# Nanobody design against an archaeal plasmid stabilization protein

The target is a plasmid stabilization protein from Archaea.

Target sequence: MKTVKVVLSPEAEEAYKELNKKAKNSKAEKAILNSINKKTELIKENIHYGNPIPKKLIPKEYKEKYGITNLFRVKLSHYWRMLYSLVDGETKIEILAFVLDIVDHPDYNKKFGYKKK

Starting nanobody: EVQLVESGGGLVQPGRSLTLSCAASGFTVSNAMIGWYRQAPGKQRELVALIFGGFIKYADSVKGRFTISRDNAKNSIYLQMNSLRPEDTALYYCAKRTLSTIGEDEDAAYYWGQGTQVTVSS

The predicted pose of the binder on its target:
């Protein structure tokens, strides 16, 4: 059996830290943060909890820049999204849900909806 | 015990190239978050390039000029530095960075090498 951990990219870590800071004085950010933590537990129970994004629809940014072959989307409170990829961990018994981005709805749409080439 | 040993620094003219190497021991580079950092005199240490599995990130100031790569067989990472500029002058460090796990509130921990000096000067 493999251990599941949900780990943050540097960009996602900054977003998570910012949400933690703002949650002290914001109901919206607190709700988003609570949603992240709750969905994280669901991912630990089932690494395929997120909605898989078909390989053809994975944005160029993630496919080419980050070298990923799988991507999952998780809906969060207030129309935020969490995007993760499954990767092997440092040990043979670990699987990581590597969170690439935690983004609001406009940023999500920009990454997925506008990029044409 | 985690150890990182940098090499390949030196004095070079602007516009030239240099390759830095980092030999790792005590862990396997293939699934670790490792990067190159640099610190110029009087400045804070800054990320230059980071690699973790297929994930690669560059500082904006070096995009298109520097390339990070990994050789799993030699348990090493490299930084190819092209089109060097005087502002690239710094002590360059290789470092392993711990992964931030949701539900743990600790800052990332780093395992640093000793650094290798790169000086870009006419």
């Amino acid at each position: 059996m493999k251990t599941v951990k949900v780990v943050l990219s540097p960009e996602a870590e900054e977003a998570y830290k910012e949400l933690n800071k703002k949650a002290k004085n914001s109901k919206a950010e607190k709700a988003i943060l609570n949603s992240i933590n709750k969905k994280t537990e669901l991912i630990k129970e089932n690494i395929h909890y997120g909605n898989p994004i078909p390989k053809k629809l994975i944005p160029k940014e993630y496919k080419e820049k980050y070298g990923i072959t799988n991507l999952f989307r998780v809906k969060l409170s207030h129309y935020w999204r969490m995007l993760y990829s499954l990767v092997d961990g440092e040990t043979k018994i670990e699987i990581l849900a590597f969170v690439l981005d935690i983004v609001d709805h406009p940023d999500y749409n920009k990454k997925f909806g506008y990029k044409k080439k | 015990e985690v150890q990182l040993v940098e090499s390949g620094g030196g004095l070079v003219q602007p516009g030239r190239s240099l390759t830095l190497s980092c030999a790792a021991s005590g862990f396997t580079v293939s699934n670790a978050m490792i990067g190159w950092y640099r610190q110029a005199p009087g400045k804070q240490r800054e990320l230059v390039a980071l690699i973790f599995g297929g994930f690669i990130k560059y500082a904006d100031s070096v995009k298109g000029r520097f390339t990070i790569s990994r050789d799993n067989a030699k348990n090493s990472i490299y930084l190819q530095m092209n089109s060097l500029r005087p502002e690239d002058t710094a002590l360059y460090y290789c470092a392993k960075r711990t992964l931030s796990t949701i539900g743990e509130d600790e800052d990332a921990a780093y395992y640093w090498g000793q650094g290798t000096q790169v000086t870009v000067s006419s």

Every effect described here comes from comparing predicted complexes, so structures and outcomes alike are computed rather than measured.

## The target surface from Leu8 to Glu13

The first trial applies p.Lys57Tyr to CDR2 of the starting nanobody (numbered sequentially along each chain). The lysine only grazes target Glu11. The variant ranks worse, and the starting sequence remains the working design. No reliable binding pose emerges with tyrosine, so there are no contacts to explain the result.

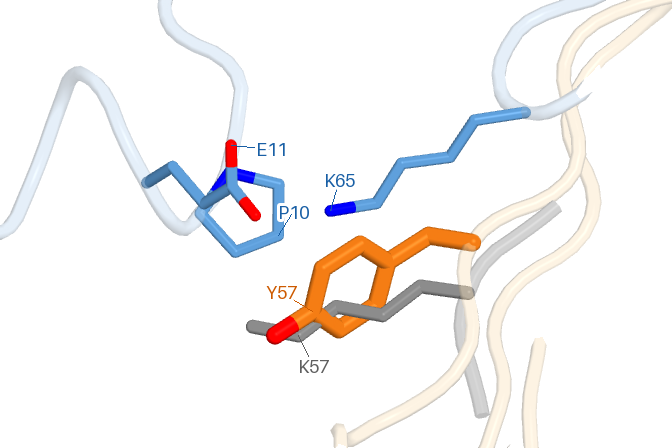
The p.Lys57Tyr edit, with the old side chain in gray, the new one in orange and target Pro10, Glu11 and Lys65 in blue. Only one of the repeated predictions is pictured each time, with dashes for its possible hydrogen bonds; some don't hold up in repeat predictions, and the text doesn't count them.

In CDR3, p.Ser100Ile replaces a serine that lies against target Leu8 and Glu13, hydrogen-bonds to Glu13 and pairs its backbone with that of Leu8. The edit is predicted to stabilize the complex and joins the working design. Isoleucine gives up the hydrogen bond to Glu13 but keeps the other contacts, and binder Thr101 now meets target Lys5. A larger nonpolar side chain probably covers Leu8 better, and its β-branching may suit the paired backbone.

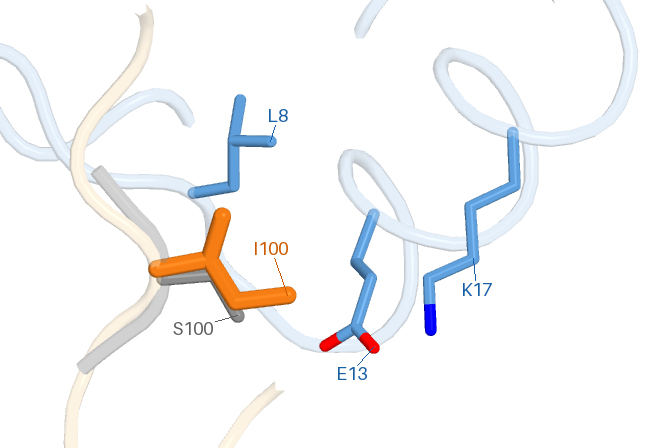
The p.Ser100Ile edit beside target Leu8, Glu13 and Lys17.

Next, p.Ile100Gly removes the side chain that now rests on target Leu8 and Glu13. This is expected to reduce affinity, so isoleucine stays. Glycine retains only the backbone bond to Leu8, and binder Thr101 leaves target Lys5, although binder Ile102 reaches target Ile36. Backbone pairing seems to work best here with side-chain packing to support it.

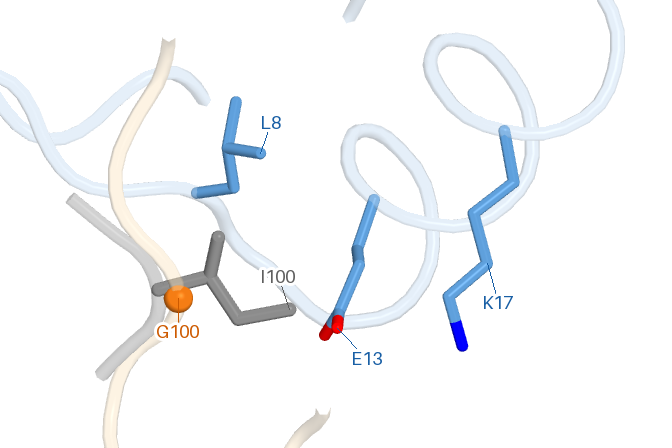
The p.Ile100Gly edit beside target Leu8, Glu13 and Lys17.

## The CDR2 glycines and CDR1

The edit p.Gly53Arg puts a long, charged side chain at a CDR2 position with no consistent target contact. The ranking is essentially unchanged, and glycine is kept. Arginine lies against target Val87 and hydrogen-bonds to the backbone of target Asp88, gains that may be offset by the cost of ordering a flexible side chain.

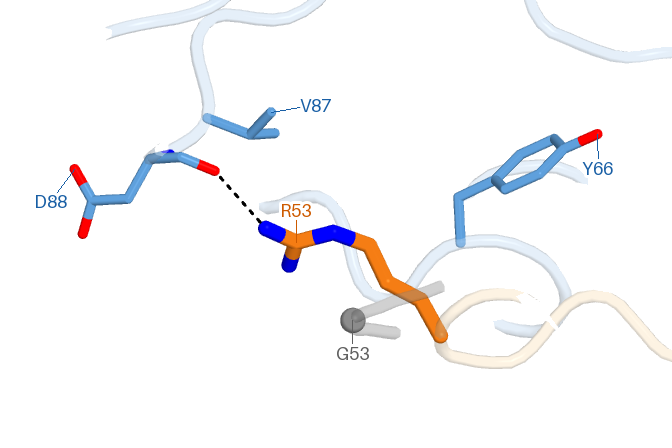
The p.Gly53Arg edit with target Tyr66, Val87 and Asp88.

One position along, p.Gly54Leu replaces a glycine whose backbone hydrogen-bonds to that of target Gly67. Predicted affinity stays about level, and the edit is not adopted. Leucine leans on Gly67 without the hydrogen bond, apparently an even exchange.

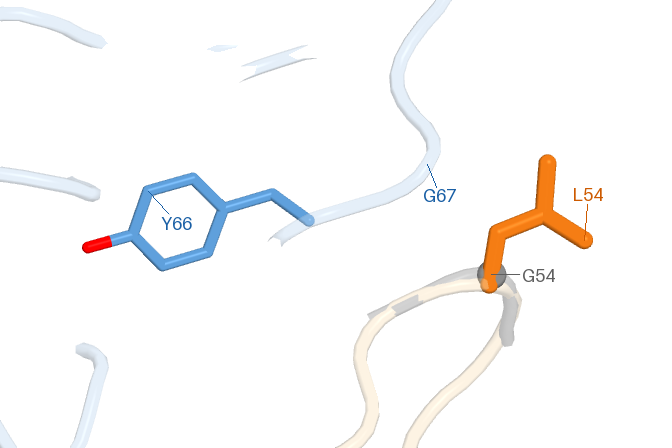
The p.Gly54Leu edit with target Tyr66 and Gly67.

In CDR1, p.Asn31Lys replaces an asparagine that hydrogen-bonds to the backbone of target Gly89. The variant is expected to be a stronger binder and becomes the working design, carrying both Lys31 and Ile100. The lysine has no lasting partner, but CDR2 gains contacts: binder Phe52 meets target Pro10 and Tyr66, and binder Gly54 pairs its backbone with that of target Lys65. The benefit may come from this seating of CDR2, or from longer-range attraction to the acidic target residues Asp88 and Glu90.

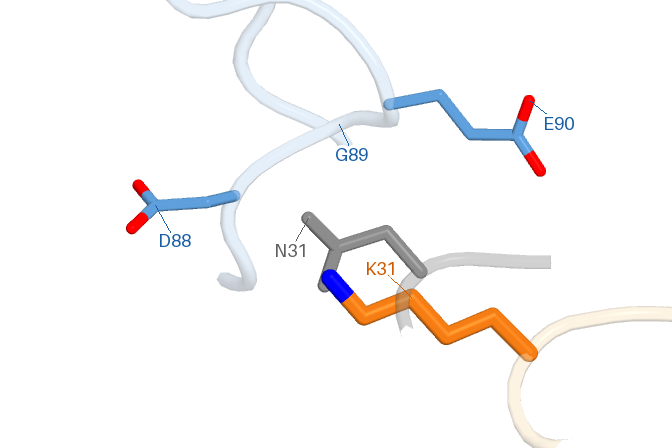
The p.Asn31Lys edit near target Asp88, Gly89 and Glu90.

The following trial applies p.Gly53Arg to this new background, where the glycine just brushes target Lys65. It ranks worse and is set aside. Arginine again reaches target Val87 and the Asp88 backbone, so its own contacts do not explain the different outcome. Perhaps the loop, as it now sits, depends more on glycine's flexibility.

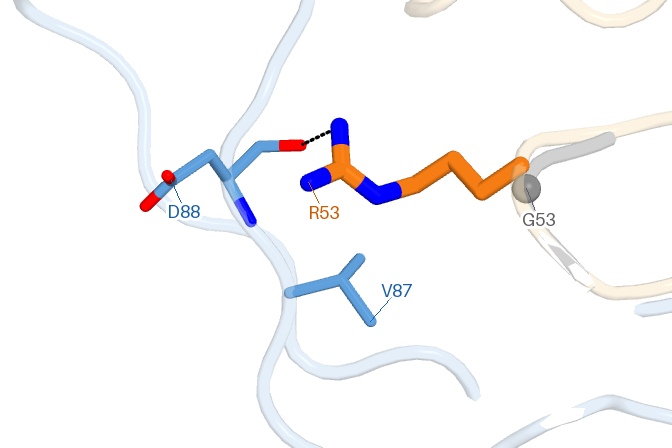
The p.Gly53Arg edit near target Val87 and Asp88, with the old binder superposed on the new pose.

Likewise, p.Gly54Leu returns, now replacing a glycine bonded to the backbone of target Lys65. This time it is predicted to destabilize the complex. Leucine touches target Tyr66 and Gly67, and the backbone bond to Lys65 passes to binder Phe55. Meanwhile, binder Phe52 loses target Pro10 and binder Ile102 loses target Tyr16. Making room for leucine appears to disturb packing elsewhere, so an edit tolerated in one background can carry a cost in another.

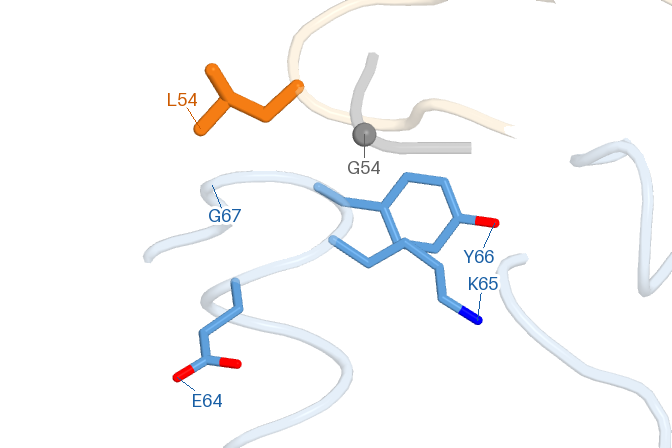
The p.Gly54Leu edit with target Glu64, Lys65, Tyr66 and Gly67.

## CDR3 along the target strand and CDR2 beside target Tyr66

In CDR3, p.Leu99Ile changes the branching of a side chain that sits against target Val7. Affinity is expected to fall, and leucine is retained. Isoleucine still touches Val7, but the nanobody moves on the target. Binder Met33 and Phe55 gain target Phe98 and binder Leu50 gains target Pro10, while the Phe52 and Gly54 contacts that arrived with Lys31 disappear. Shape seems to matter here, beyond hydrophobicity alone.

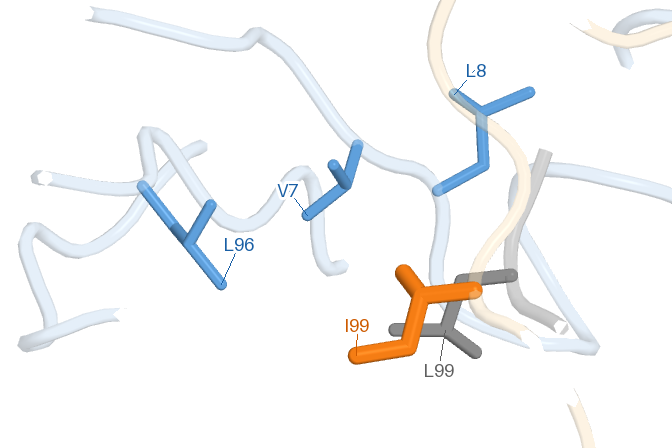
The p.Leu99Ile edit beside target Val7, Leu8 and Leu96.

With p.Phe55Ile, an aliphatic side chain replaces a CDR2 ring that touches target Pro10, Glu11, Lys65 and Tyr66. The variant ranks far worse than the working design. Isoleucine holds on to Lys65 and Tyr66 but no longer reaches Pro10 or Glu11. The broad ring probably serves to bridge these two helical segments of the target.

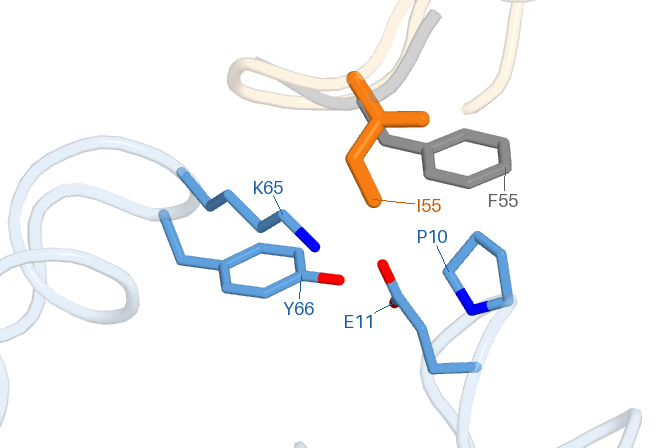
The p.Phe55Ile edit among target Pro10, Glu11, Lys65 and Tyr66.

The edit p.Gly54Val adds a β-branched side chain where the binder's backbone bonds to that of target Lys65. A weaker binder is expected, and glycine stays. Valine loses that bond and only skims target Tyr66, Gly67 and Ile68, while binder Phe52 parts from target Pro10 and Tyr66. As with leucine in this background, a side chain seems to interfere with how the turn sits.

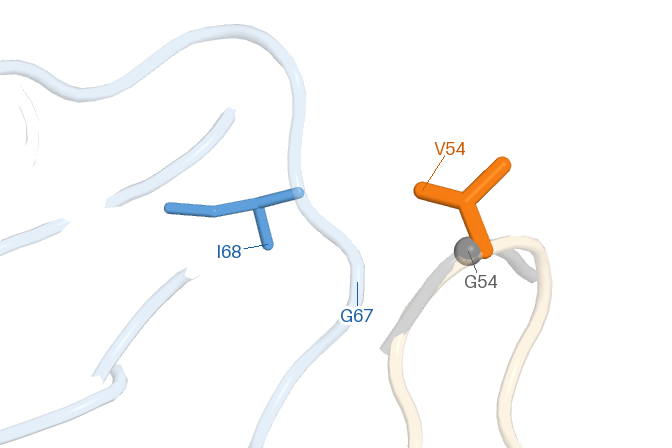
The p.Gly54Val edit near target Gly67 and Ile68, with the old binder superposed on the new pose.

Back in CDR3, p.Glu104Tyr replaces a glutamate that forms a salt bridge with target Lys5. The predicted stability of the complex hardly changes, and the working design stands. Tyrosine finds no regular partner, while binder Glu106 gains a hydrogen bond to target Tyr16. Either the salt bridge contributes little, as is common on protein surfaces, or the new bond compensates.

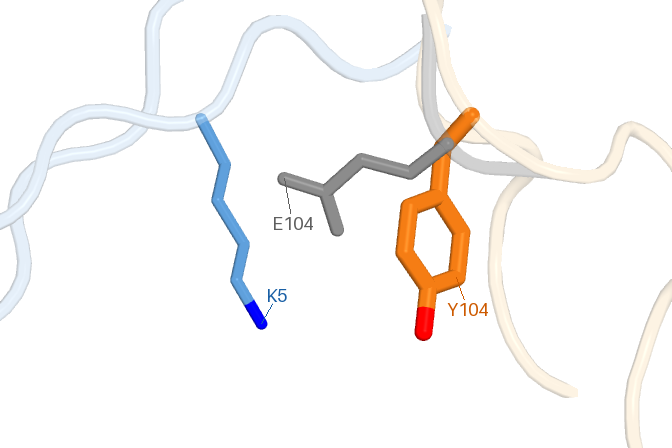
The p.Glu104Tyr edit near target Lys5.

Then p.Leu99Tyr puts an aromatic ring in place of the leucine against target Val7. It ranks worse and is dropped. Tyrosine keeps Val7 and adds target Leu96, and binder Thr101 also reaches Val7, so the contacts do not explain the decline. Taken with the isoleucine trial, the result suggests that leucine's particular shape fits this site.

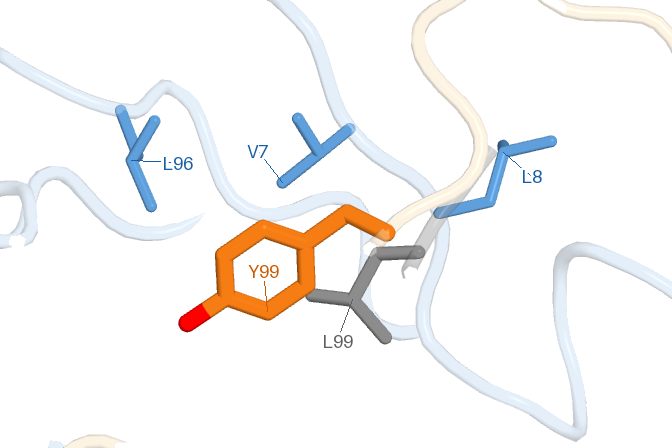
The p.Leu99Tyr edit beside target Val7, Leu8 and Leu96.

In CDR2, p.Phe55Asp substitutes a small acid for the ring spanning target Pro10, Glu11, Lys65 and Tyr66. The edit is predicted to destabilize the complex. Aspartate rests only against Lys65 and brings its negative charge near Glu11. Elsewhere, binder Arg97 approaches the similarly charged target Lys17, binder Thr101 meets target Val7, and binder Glu106 hydrogen-bonds to target Tyr16. Losing the bridging ring is the likely problem in both edits at this position, though the contacts do not show why isoleucine costs more.

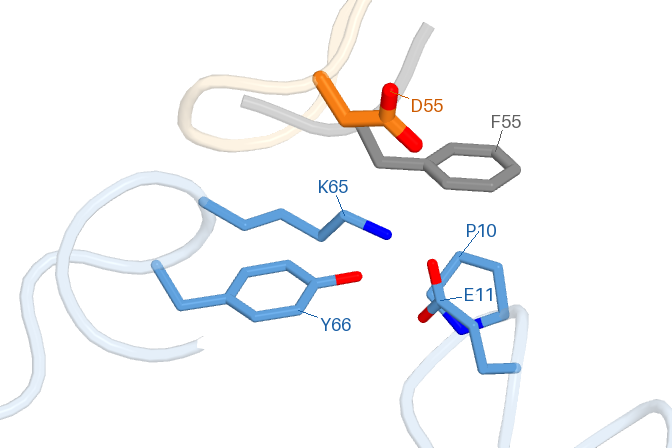
The p.Phe55Asp edit among target Pro10, Glu11, Lys65 and Tyr66.

The edit p.Ala109Lys adds a positive charge at a CDR3 position that makes no sustained contact with the target. Affinity is expected to stay much the same, and alanine remains. Lysine does not engage the target either, which suggests that this position lies outside the interface.

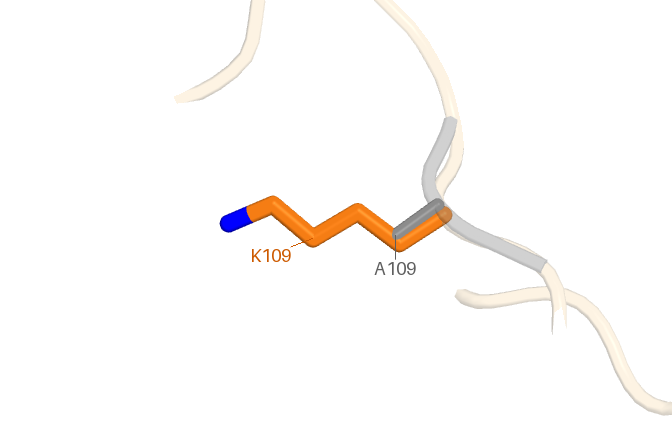
The p.Ala109Lys edit, with no target residue near enough to draw.

## The patch around target Phe98 and the CDR3 charges

In CDR2, p.Phe52Val shrinks a side chain nestled against target Pro10, Tyr66 and Phe98. The variant is expected to be a much weaker binder. Valine touches only Pro10, and the nanobody settles into a different pose. It is probably too short to reach the two aromatic rings of this nonpolar patch.

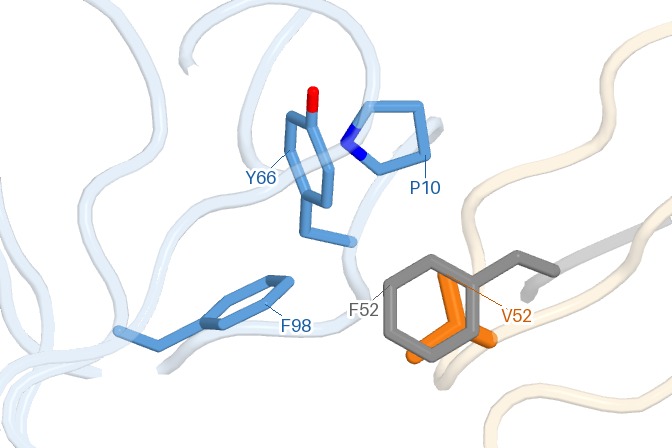
The p.Phe52Val edit with target Pro10, Tyr66 and Phe98.

At the start of CDR3, p.Arg97His replaces an arginine that forms a salt bridge with target Glu13. The edit is predicted to destabilize the complex severely. Histidine, shorter and mostly uncharged, makes no persistent contact. Binder Lys31 now touches target Glu90, but binder Phe52 loses target Pro10 and Tyr66, and binder Gly54 loses its bond to target Lys65. The salt bridge may therefore also help hold the orientation that seats CDR2.

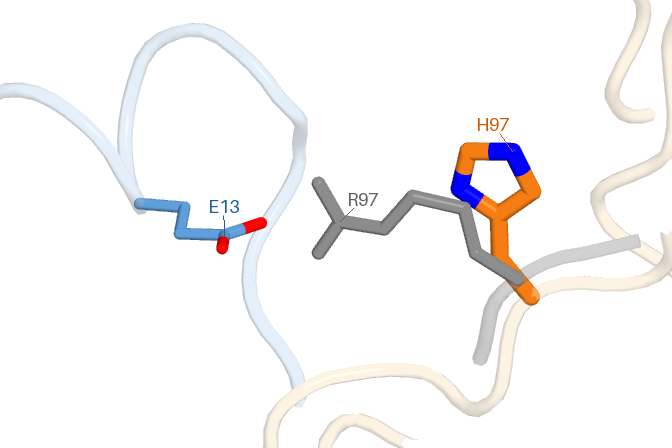
The p.Arg97His edit near target Glu13.

With p.Phe52Thr, a small polar residue replaces the ring that meets target Pro10, Tyr66 and Phe98. This ranks far worse, and phenylalanine is kept. Threonine makes only glancing contact with Phe98. Since nonpolar valine also fares badly, the likely cause is the loss of the ring's size and flat surface, more than the added polarity.

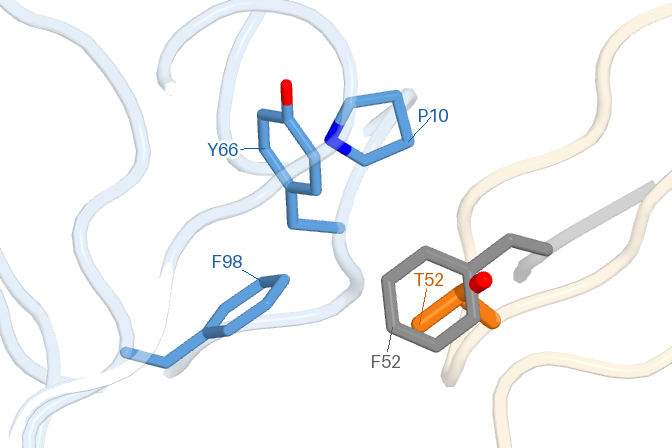
The p.Phe52Thr edit with target Pro10, Tyr66 and Phe98.

The edit p.Glu104Asp shortens the CDR3 acid paired with target Lys5. It ranks about level with the working design and is not carried forward. Aspartate forms a salt bridge with target Lys44 instead, binder Thr101 loses Lys5, and binder Leu99 gains target Phe98. As in the tyrosine trial at this position, the pairing with Lys5 appears dispensable.

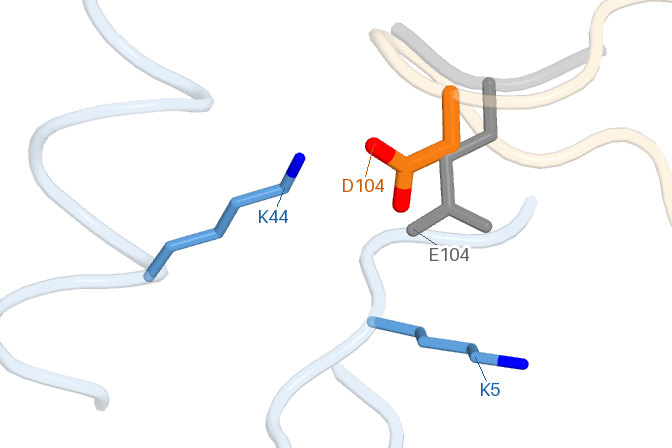
The p.Glu104Asp edit with target Lys5 and Lys44.

## The interface as a whole

The best design overall carries p.Asn31Lys and p.Ser100Ile. It ranks far better than the starting nanobody, and its interface is predicted with moderate confidence.

Final nanobody: EVQLVESGGGLVQPGRSLTLSCAASGFTVSKAMIGWYRQAPGKQRELVALIFGGFIKYADSVKGRFTISRDNAKNSIYLQMNSLRPEDTALYYCAKRTLITIGEDEDAAYYWGQGTQVTVSS

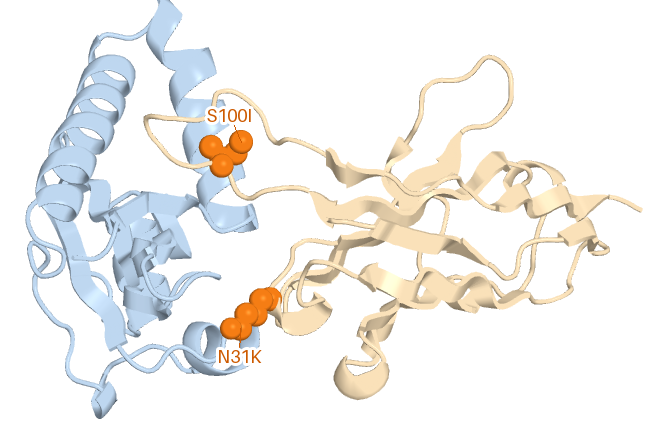
The final complex, with the target in pale blue, the binder in pale orange and the side chains changed by p.Asn31Lys and p.Ser100Ile as orange spheres.

The predictions favor a CDR3 that runs along the target's strand, with binder Ile100 and Ile102 making backbone hydrogen bonds to target Leu8 and Val6, respectively. Position 100 does better with isoleucine than with serine or glycine, and position 99 with leucine than with isoleucine or tyrosine. Binder Ile102 also contacts target Leu8, Tyr16 and Thr40, though no trial varies it. At position 97, the predictions strongly favor arginine's long, positive side chain over histidine, opposite target Glu13.

In CDR2, they favor large aromatic side chains: binder Phe52 against target Pro10, Tyr66 and Phe98, and binder Phe55 reaching from target Pro10 and Glu11 to Lys65 and Tyr66. In CDR1, lysine is preferred to asparagine at position 31, apparently for indirect reasons. Binder positions 104 and 109 tolerate the edits tried without benefiting from them. The changes to avoid, by these predictions, are shrinking either CDR2 ring, giving up the Arg97 salt bridge, placing tyrosine at position 57, and adding bulk at Gly53 or Gly54 once Lys31 is present.